# Reading a nanobody interface, one change at a time

The target is a nucleotidyltransferase domain-containing protein from Atribacterota, possibly a single domain of it: MIKENVGNLLKEMLQEVDYKEIILFGSRARGDYSEKSDHDILIVMKNNLTIREKMELSSILRKKLAKEGIDADFIIKSKKEINYYKTKIGNVVREVLKEGIRL

The starting binder is a nanobody (VHH): QVQLQESGGGLVQAGGSLRLSCAASERTDSSYSVGWFRQAPGREREFLAQIHLKFGIKYYAESVKDRTTISRDNAKNTVYLEMNNLNADDTGIYFCAASDSDSIMTEDDVLYWGQGTQVTVSS

This is the structural model for those sequences.
């Protein structure tokens, strides 16, 4: 049996959310992960969310994936925020842009 | 204070469908989820489905997920529950509920209840 695709689960969960793309990064994108490794996920939103809204969405998604046996961490940023941070040395956005896999 | 009003209940033929509406008396905070419970005669109230008003993220009880759809129309302050292929076990009082919890709501999480609408499935 093929294991459930985390990308398909996320697209279903987010079908009414106004996002631009969902990107897997970190150890699972690099291929140097264990079965116990978290899924590191960036959600690129079309519009800005407040910090409270980002935390709420992240909490909902983490809890829904946990019920499916999937441990995930989320970074939520707008396209505008991505464009700002992609030039900042040491920022995680640069790592995601190098190694991320669009889901 | 938000008041929730269910409509669309009544008598339904077995194998048929139901479509319930839950209208809010005023604009509900988009951080709330609105959902549905039902209570069959002599049984505990059970969770059916919920939808987050801002993000549209949905939860369904496993027992009904394959024949149930929850949706929202934020412009009308209304949440809809559609359930197909009804049988006698679907008879009961259906309640609309609102909560600010970020997970599947429980009765204890509910901030506002509707009055309930009776659904009766005839064979």
């Amino acid at each position: 049996m093929i294991k459930e695709n985390v990308g398909n689960l996320l697209k279903e969960m987010l079908q009414e959310v106004d996002y631009k793309e969902i990107i897997l990064f970190g150890s699972r994108a690099r291929g140097d992960y264990s079965e116990k490794s978290d899924h590191d996920i960036l959600i690129v939103m079309k519009n800005n969310l407040t910090i409270r809204e980002k935390m709420e969405l992240s909490s909902i998604l983490r809890k829904k994936l946990a019920k499916e046996g999937i441990d995930a961490d989320f970074i939520i940023k707008s396209k505008k925020e991505i464009n700002y941070y992609k030039t900042k040395i040491g920022n995680v956005v640069r790592e995601v842009l190098k190694e991320g896999i669009r889901l | 204070q938000v008041q929730l009003q269910e409509s669309g209940g009544g008598l339904v033929q077995a194998g048929g469908s139901l479509r319930l509406s839950c209208a809010a008396s005023e604009r509900t905070d988009s951080s709330y989820s609105v959902g549905w419970f039902r209570q069959a005669p002599g049984r505990e109230r059970e969770f059916l489905a919920q939808i987050h008003l801002k993000f549209g993220i949905k939860y369904y009880a496993e027992s009904v997920k394959d024949r149930t759809t929850i949706s929202r129309d934020n412009a009308k302050n209304t949440v809809y529950l559609e359930m197909n292929n009804l049988n006698a076990d679907d008879t009961g009082i259906y309640f609309c509920a609102a909560s600010d919890s970020d997970s599947i709501m429980t009765e204890d999480d509910v901030l506002y209840w509707g009055q309930g609408t009776q659904v009766t499935v005839s064979s």

Residues are numbered sequentially along each chain, not by an antibody scheme. All structures and binding effects here come from computation, not experiment.

The site is largely helical. The target's Val17, Leu57 and Ile60 offer a nonpolar patch, bordered by acidic Glu16, Glu53 and Glu56 and basic Lys63 and Lys64. The binder meets it mainly through CDR2, with help from CDR3 and framework Arg72. Each variant is made from, and compared with, the best design so far, called the incumbent.

## I57Q

The binder's Ile57, in CDR2, packs against the target's Ile60 and Lys64. Changing it to glutamine badly hurts predicted binding. No reliable pose emerges, but a polar amide probably suits this greasy surface poorly.

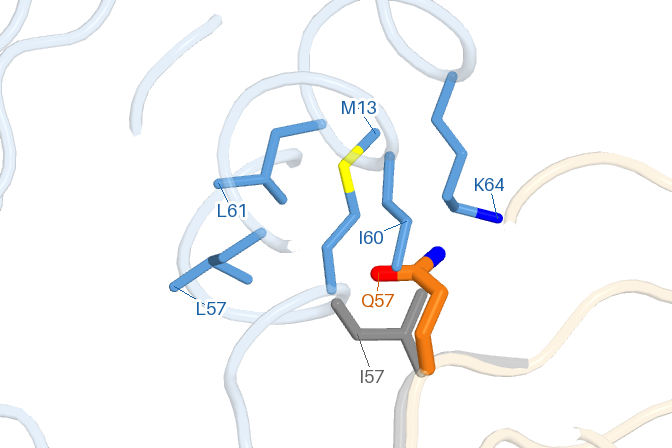
I57Q overlaid on the earlier pose near target Met13, Leu57, Ile60, Leu61 and Lys64, with the old side chain gray, the new one orange and target residues blue. Here and below, any dashes link polar atoms that lie close in one sampled model; the discussion ignores those that don't recur across predictions.

## D102E

In CDR3, Asp102 hydrogen-bonds to the target's Ser59, and both packs against and forms a salt bridge with Lys63. The glutamate variant is predicted to bind about as well as the incumbent. It keeps the hydrogen bond and salt bridge while its packing shifts to Ile60, so the extra methylene seems easily accommodated.

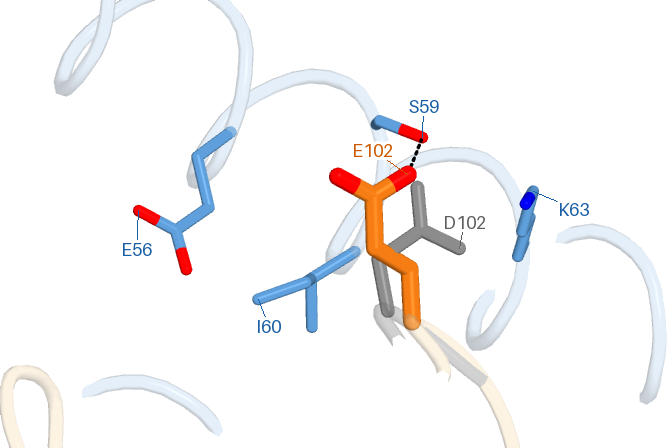
D102E beside target Glu56, Ser59, Ile60 and Lys63.

## K58N

The binder's Lys58 forms a salt bridge with target Glu16 and a backbone hydrogen bond to Lys64. If you make it asparagine, predicted binding drops sharply. The complex cannot be placed with confidence. Any residue could offer the backbone bond, so the likelier loss is lysine's charge and reach.

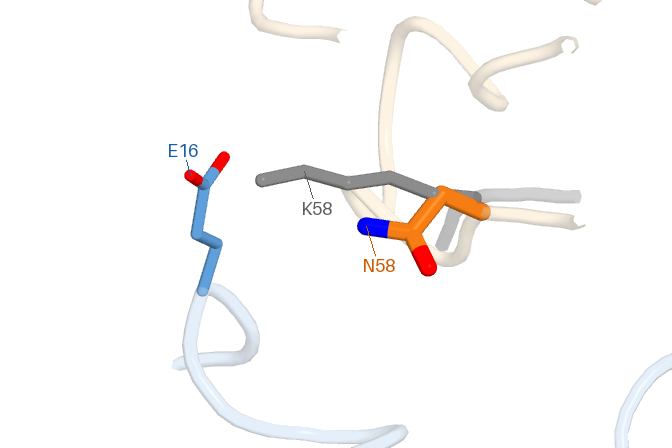
K58N beside target Glu16.

## D102S

Serine removes the charge that binder Asp102 pairs with target Lys63. This leaves predicted binding essentially unchanged. Ser102 hydrogen-bonds to both Ser59 and Lys63, suggesting that a neutral polar group can stand in for the salt bridge.

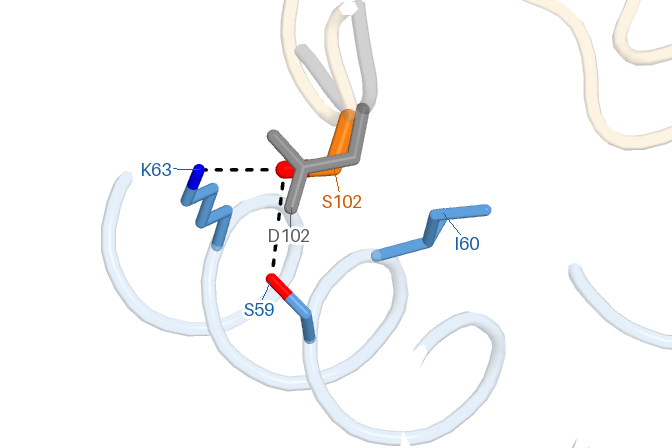
D102S beside target Ser59, Ile60 and Lys63.

## K54Y

Lys54, in CDR2, lies against the target's Glu53 and forms a salt bridge with it. With tyrosine here, the modelled binding is far weaker than the incumbent's. No dependable pose results, plausibly because a stiff, neutral ring cannot replace a flexible cation at this acidic edge.

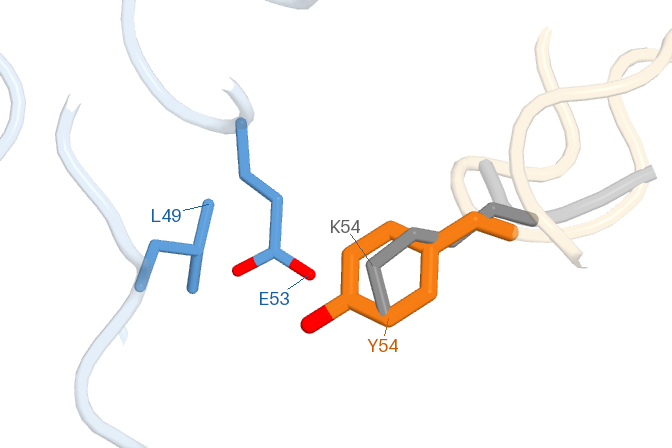
K54Y beside target Leu49 and Glu53.

## D102Y

Tyrosine puts a large ring where binder Asp102 meets target Ser59 and Lys63. Make this change and predicted binding falls steeply, leaving no trustworthy pose. Since serine is tolerated, bulk is a likelier cause than the lost charge.

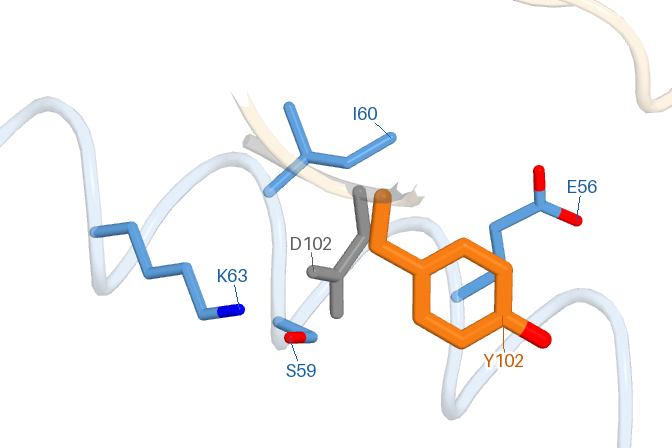
D102Y beside target Glu56, Ser59, Ile60 and Lys63.

## S31E

Ser31, in CDR1, only grazes the target's Glu56. Glutamate here hurts predicted binding. It gains a salt bridge with target Arg52 but also brings a negative charge close to Glu56. Repulsion, or simply the larger side chain, may outweigh the new pair.

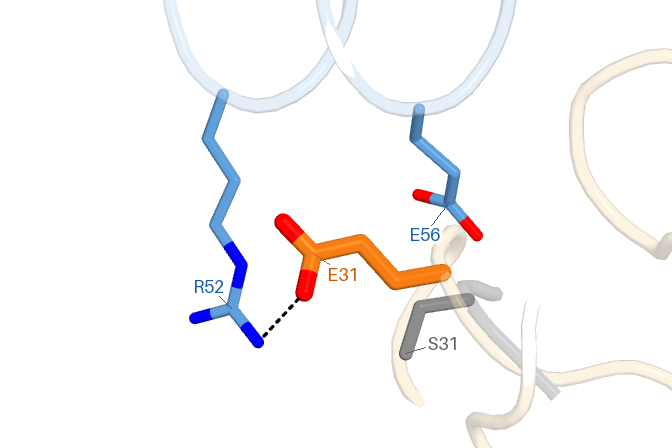
S31E beside target Arg52 and Glu56.

## D102N

Asparagine keeps the shape of binder Asp102, the partner of target Ser59 and Lys63, without its charge. The variant is expected to bind much as the incumbent does. Asn102 merely packs against Ile60, so the original polar contacts appear dispensable.

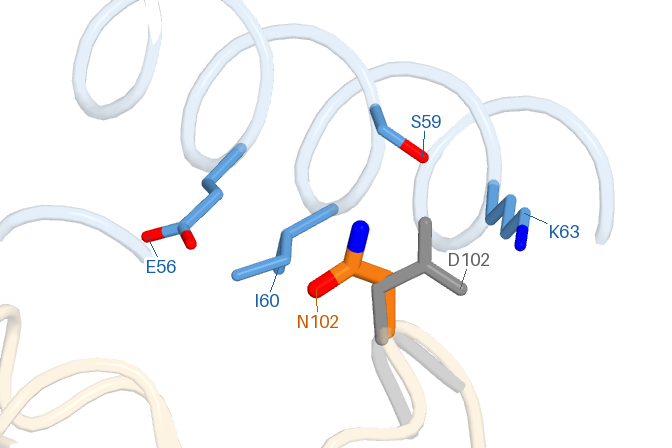
D102N beside target Glu56, Ser59, Ile60 and Lys63.

## S103T

The binder's Ser103 brushes target Lys63. If you make it threonine, predicted binding stays put. Thr103 brushes Lys67 instead, and trading one marginal contact for another seems to matter little.

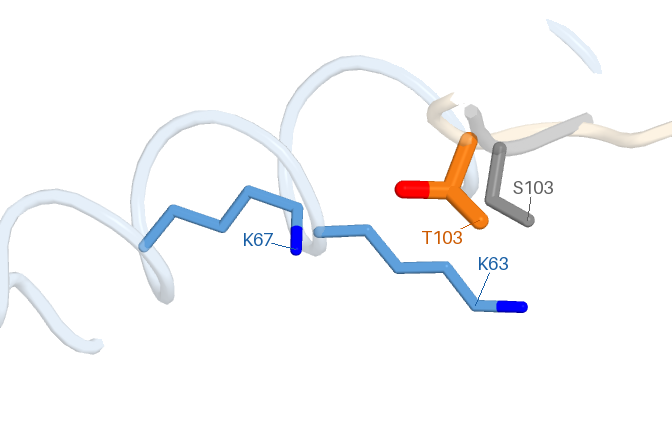
S103T beside target Lys63 and Lys67.

## I104E

Ile104, in CDR3, makes only glancing contact with the target's Lys67. Changing it to glutamate helps predicted binding, and this variant becomes the incumbent. Glu104 holds no steady contact with the target, so contacts do not explain the gain. Long-range attraction to nearby lysines is one possibility.

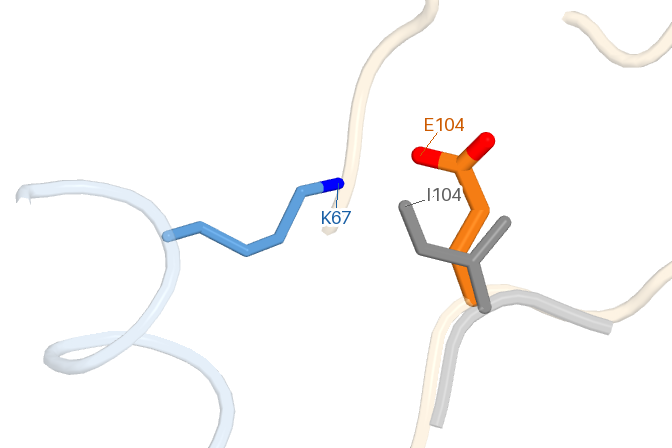
I104E beside target Lys67.

## H52F

The binder's His52 hydrogen-bonds to target Glu56 and packs against Ile60. The phenylalanine variant is predicted to bind less well than the I104E incumbent. Its ring contacts both residues but cannot make the hydrogen bond.

The neighbors shift too. Binder Lys54 switches its salt bridge from Glu53 to Glu56, and Phe55 loses Val17. Binder Asp102 gives up its bond to Ser59, packs against Ile60 and approaches the like-charged Glu56. Histidine's bond may therefore help hold the whole interface in register.

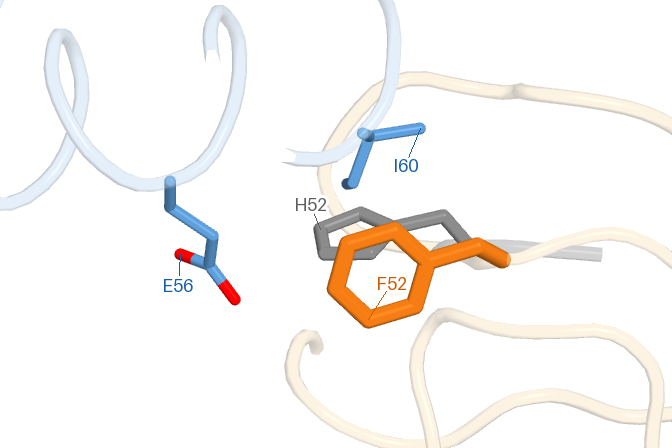
H52F beside target Glu56 and Ile60.

## F55R

In the incumbent, Phe55 of CDR2 rests against the target's Val17, Glu53, Glu56 and Leu57. Put arginine there and predicted binding plunges. No convincing pose is found. Despite the nearby acids, this position probably needs a nonpolar face to cover Val17 and Leu57.

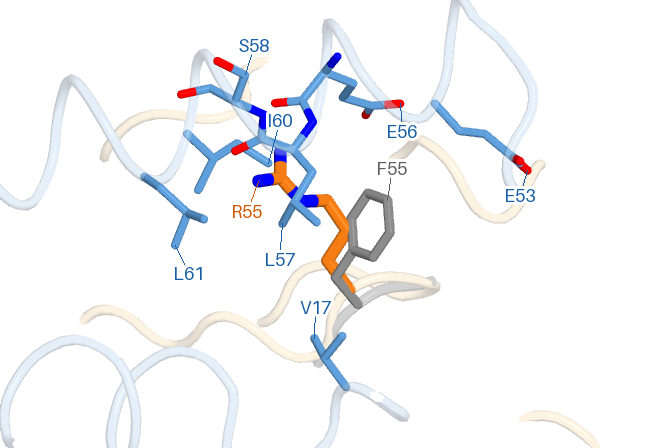
F55R overlaid on the earlier pose near target Val17, Glu53, Glu56, Leu57, Ser58, Ile60 and Leu61.

## S31V

Valine replaces binder Ser31, which lightly touches target Glu56. This weakens predicted binding. Val31 makes no lasting target contact, and binder Phe55 loses its packing against Glu56. With both an acidic and a nonpolar replacement faring worse, serine's small size may be what suits this spot.

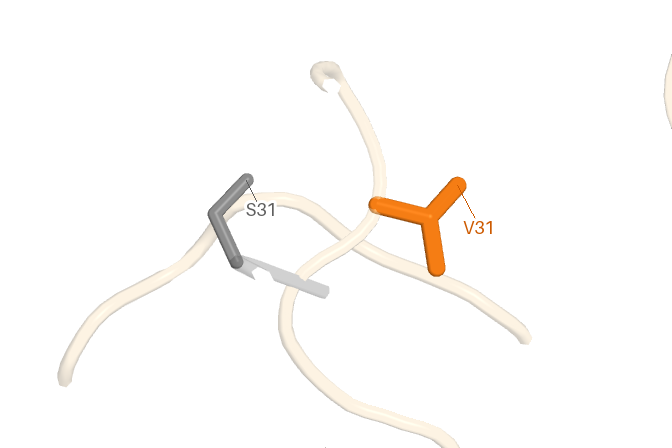
S31V with the old binder overlaid on the new pose, and no target residue close enough to draw.

## G56V

The binder's Gly56 just reaches target Glu16. With valine, the modelled binding is weaker than the incumbent's. Val56 packs against Glu16, but binder Arg72 loses its salt bridge to that residue and Phe55 loses Val17. The added side chain probably crowds the site or bends the loop, costing more than it brings.

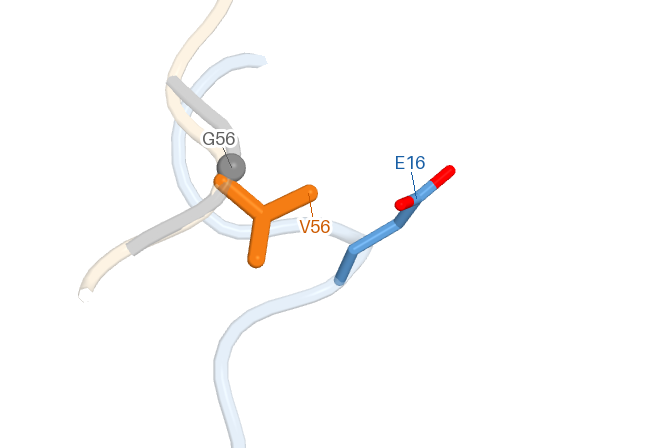
G56V beside target Glu16.

## K54R

Arginine preserves the positive charge that binder Lys54 presents to target Glu53. If you make this change, predicted binding goes up, and the variant becomes the incumbent, retaining I104E. Arg54 packs against and forms salt bridges with both Glu53 and Glu56, while binder His52 gains packing against Glu56. The broad guanidinium group seems to span two acids where lysine serves one. Alongside the tyrosine result, this points to a need for positive charge.

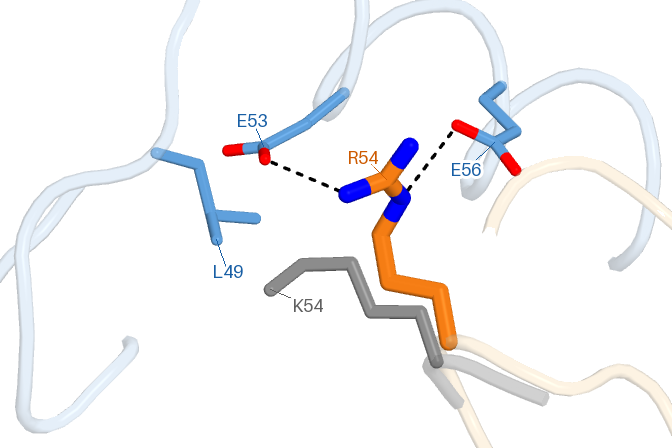
K54R beside target Leu49, Glu53 and Glu56.

## S30D

Ser30, in CDR1, sits at the fringe, scarcely touching target Glu56. Aspartate makes no real difference to predicted binding, so the incumbent stands. The contact remains faint, perhaps too distant for the charge to matter.

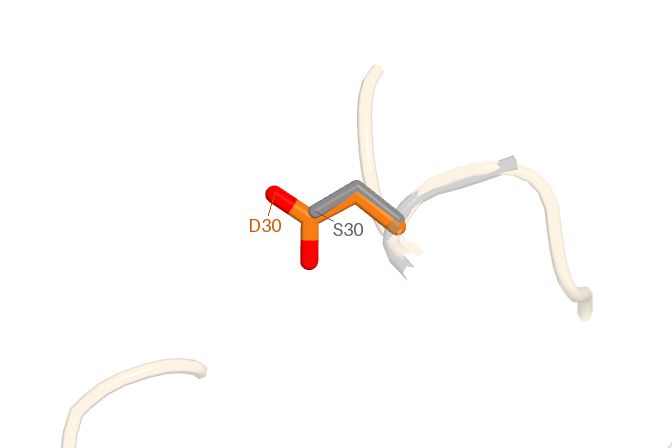
S30D, with no target residue close enough to draw.

## What this target wants

The best design is K54R+I104E, predicted to bind far better than the start, with a confidently modelled interface: QVQLQESGGGLVQAGGSLRLSCAASERTDSSYSVGWFRQAPGREREFLAQIHLRFGIKYYAESVKDRTTISRDNAKNTVYLEMNNLNADDTGIYFCAASDSDSEMTEDDVLYWGQGTQVTVSS

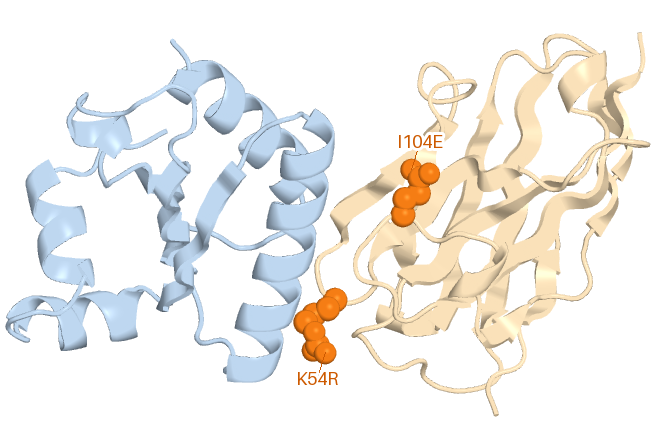
The final complex, with the target pale blue, the binder pale orange and the changed side chains of K54R+I104E as orange spheres.

The predictions favor a nonpolar center in CDR2. Binder Phe55 covers target Val17, Leu49 and Leu57, Ile57 covers Ile60 and Lys64, and the untested Tyr59 also rests on Lys64. Around this center, the target's acids favor cations and hydrogen-bond donors: binder Arg54 for Glu53 and Glu56, His52 for Glu56, and Lys58, joined by the untested Arg72, for Glu16.

CDR3 is more forgiving. Position 102 accepts small or medium polar residues, charged or not, and 103 takes serine or threonine. Position 104 favors glutamate over isoleucine, for reasons the contacts leave open.

The predictions argue against polar or charged replacements at binder positions 55 and 57, and against losing the positive charge at 54 or 58 or the hydrogen bond at 52. They also disfavor a bulky ring at 102 and larger side chains in place of Ser31 or Gly56, even when these add a contact.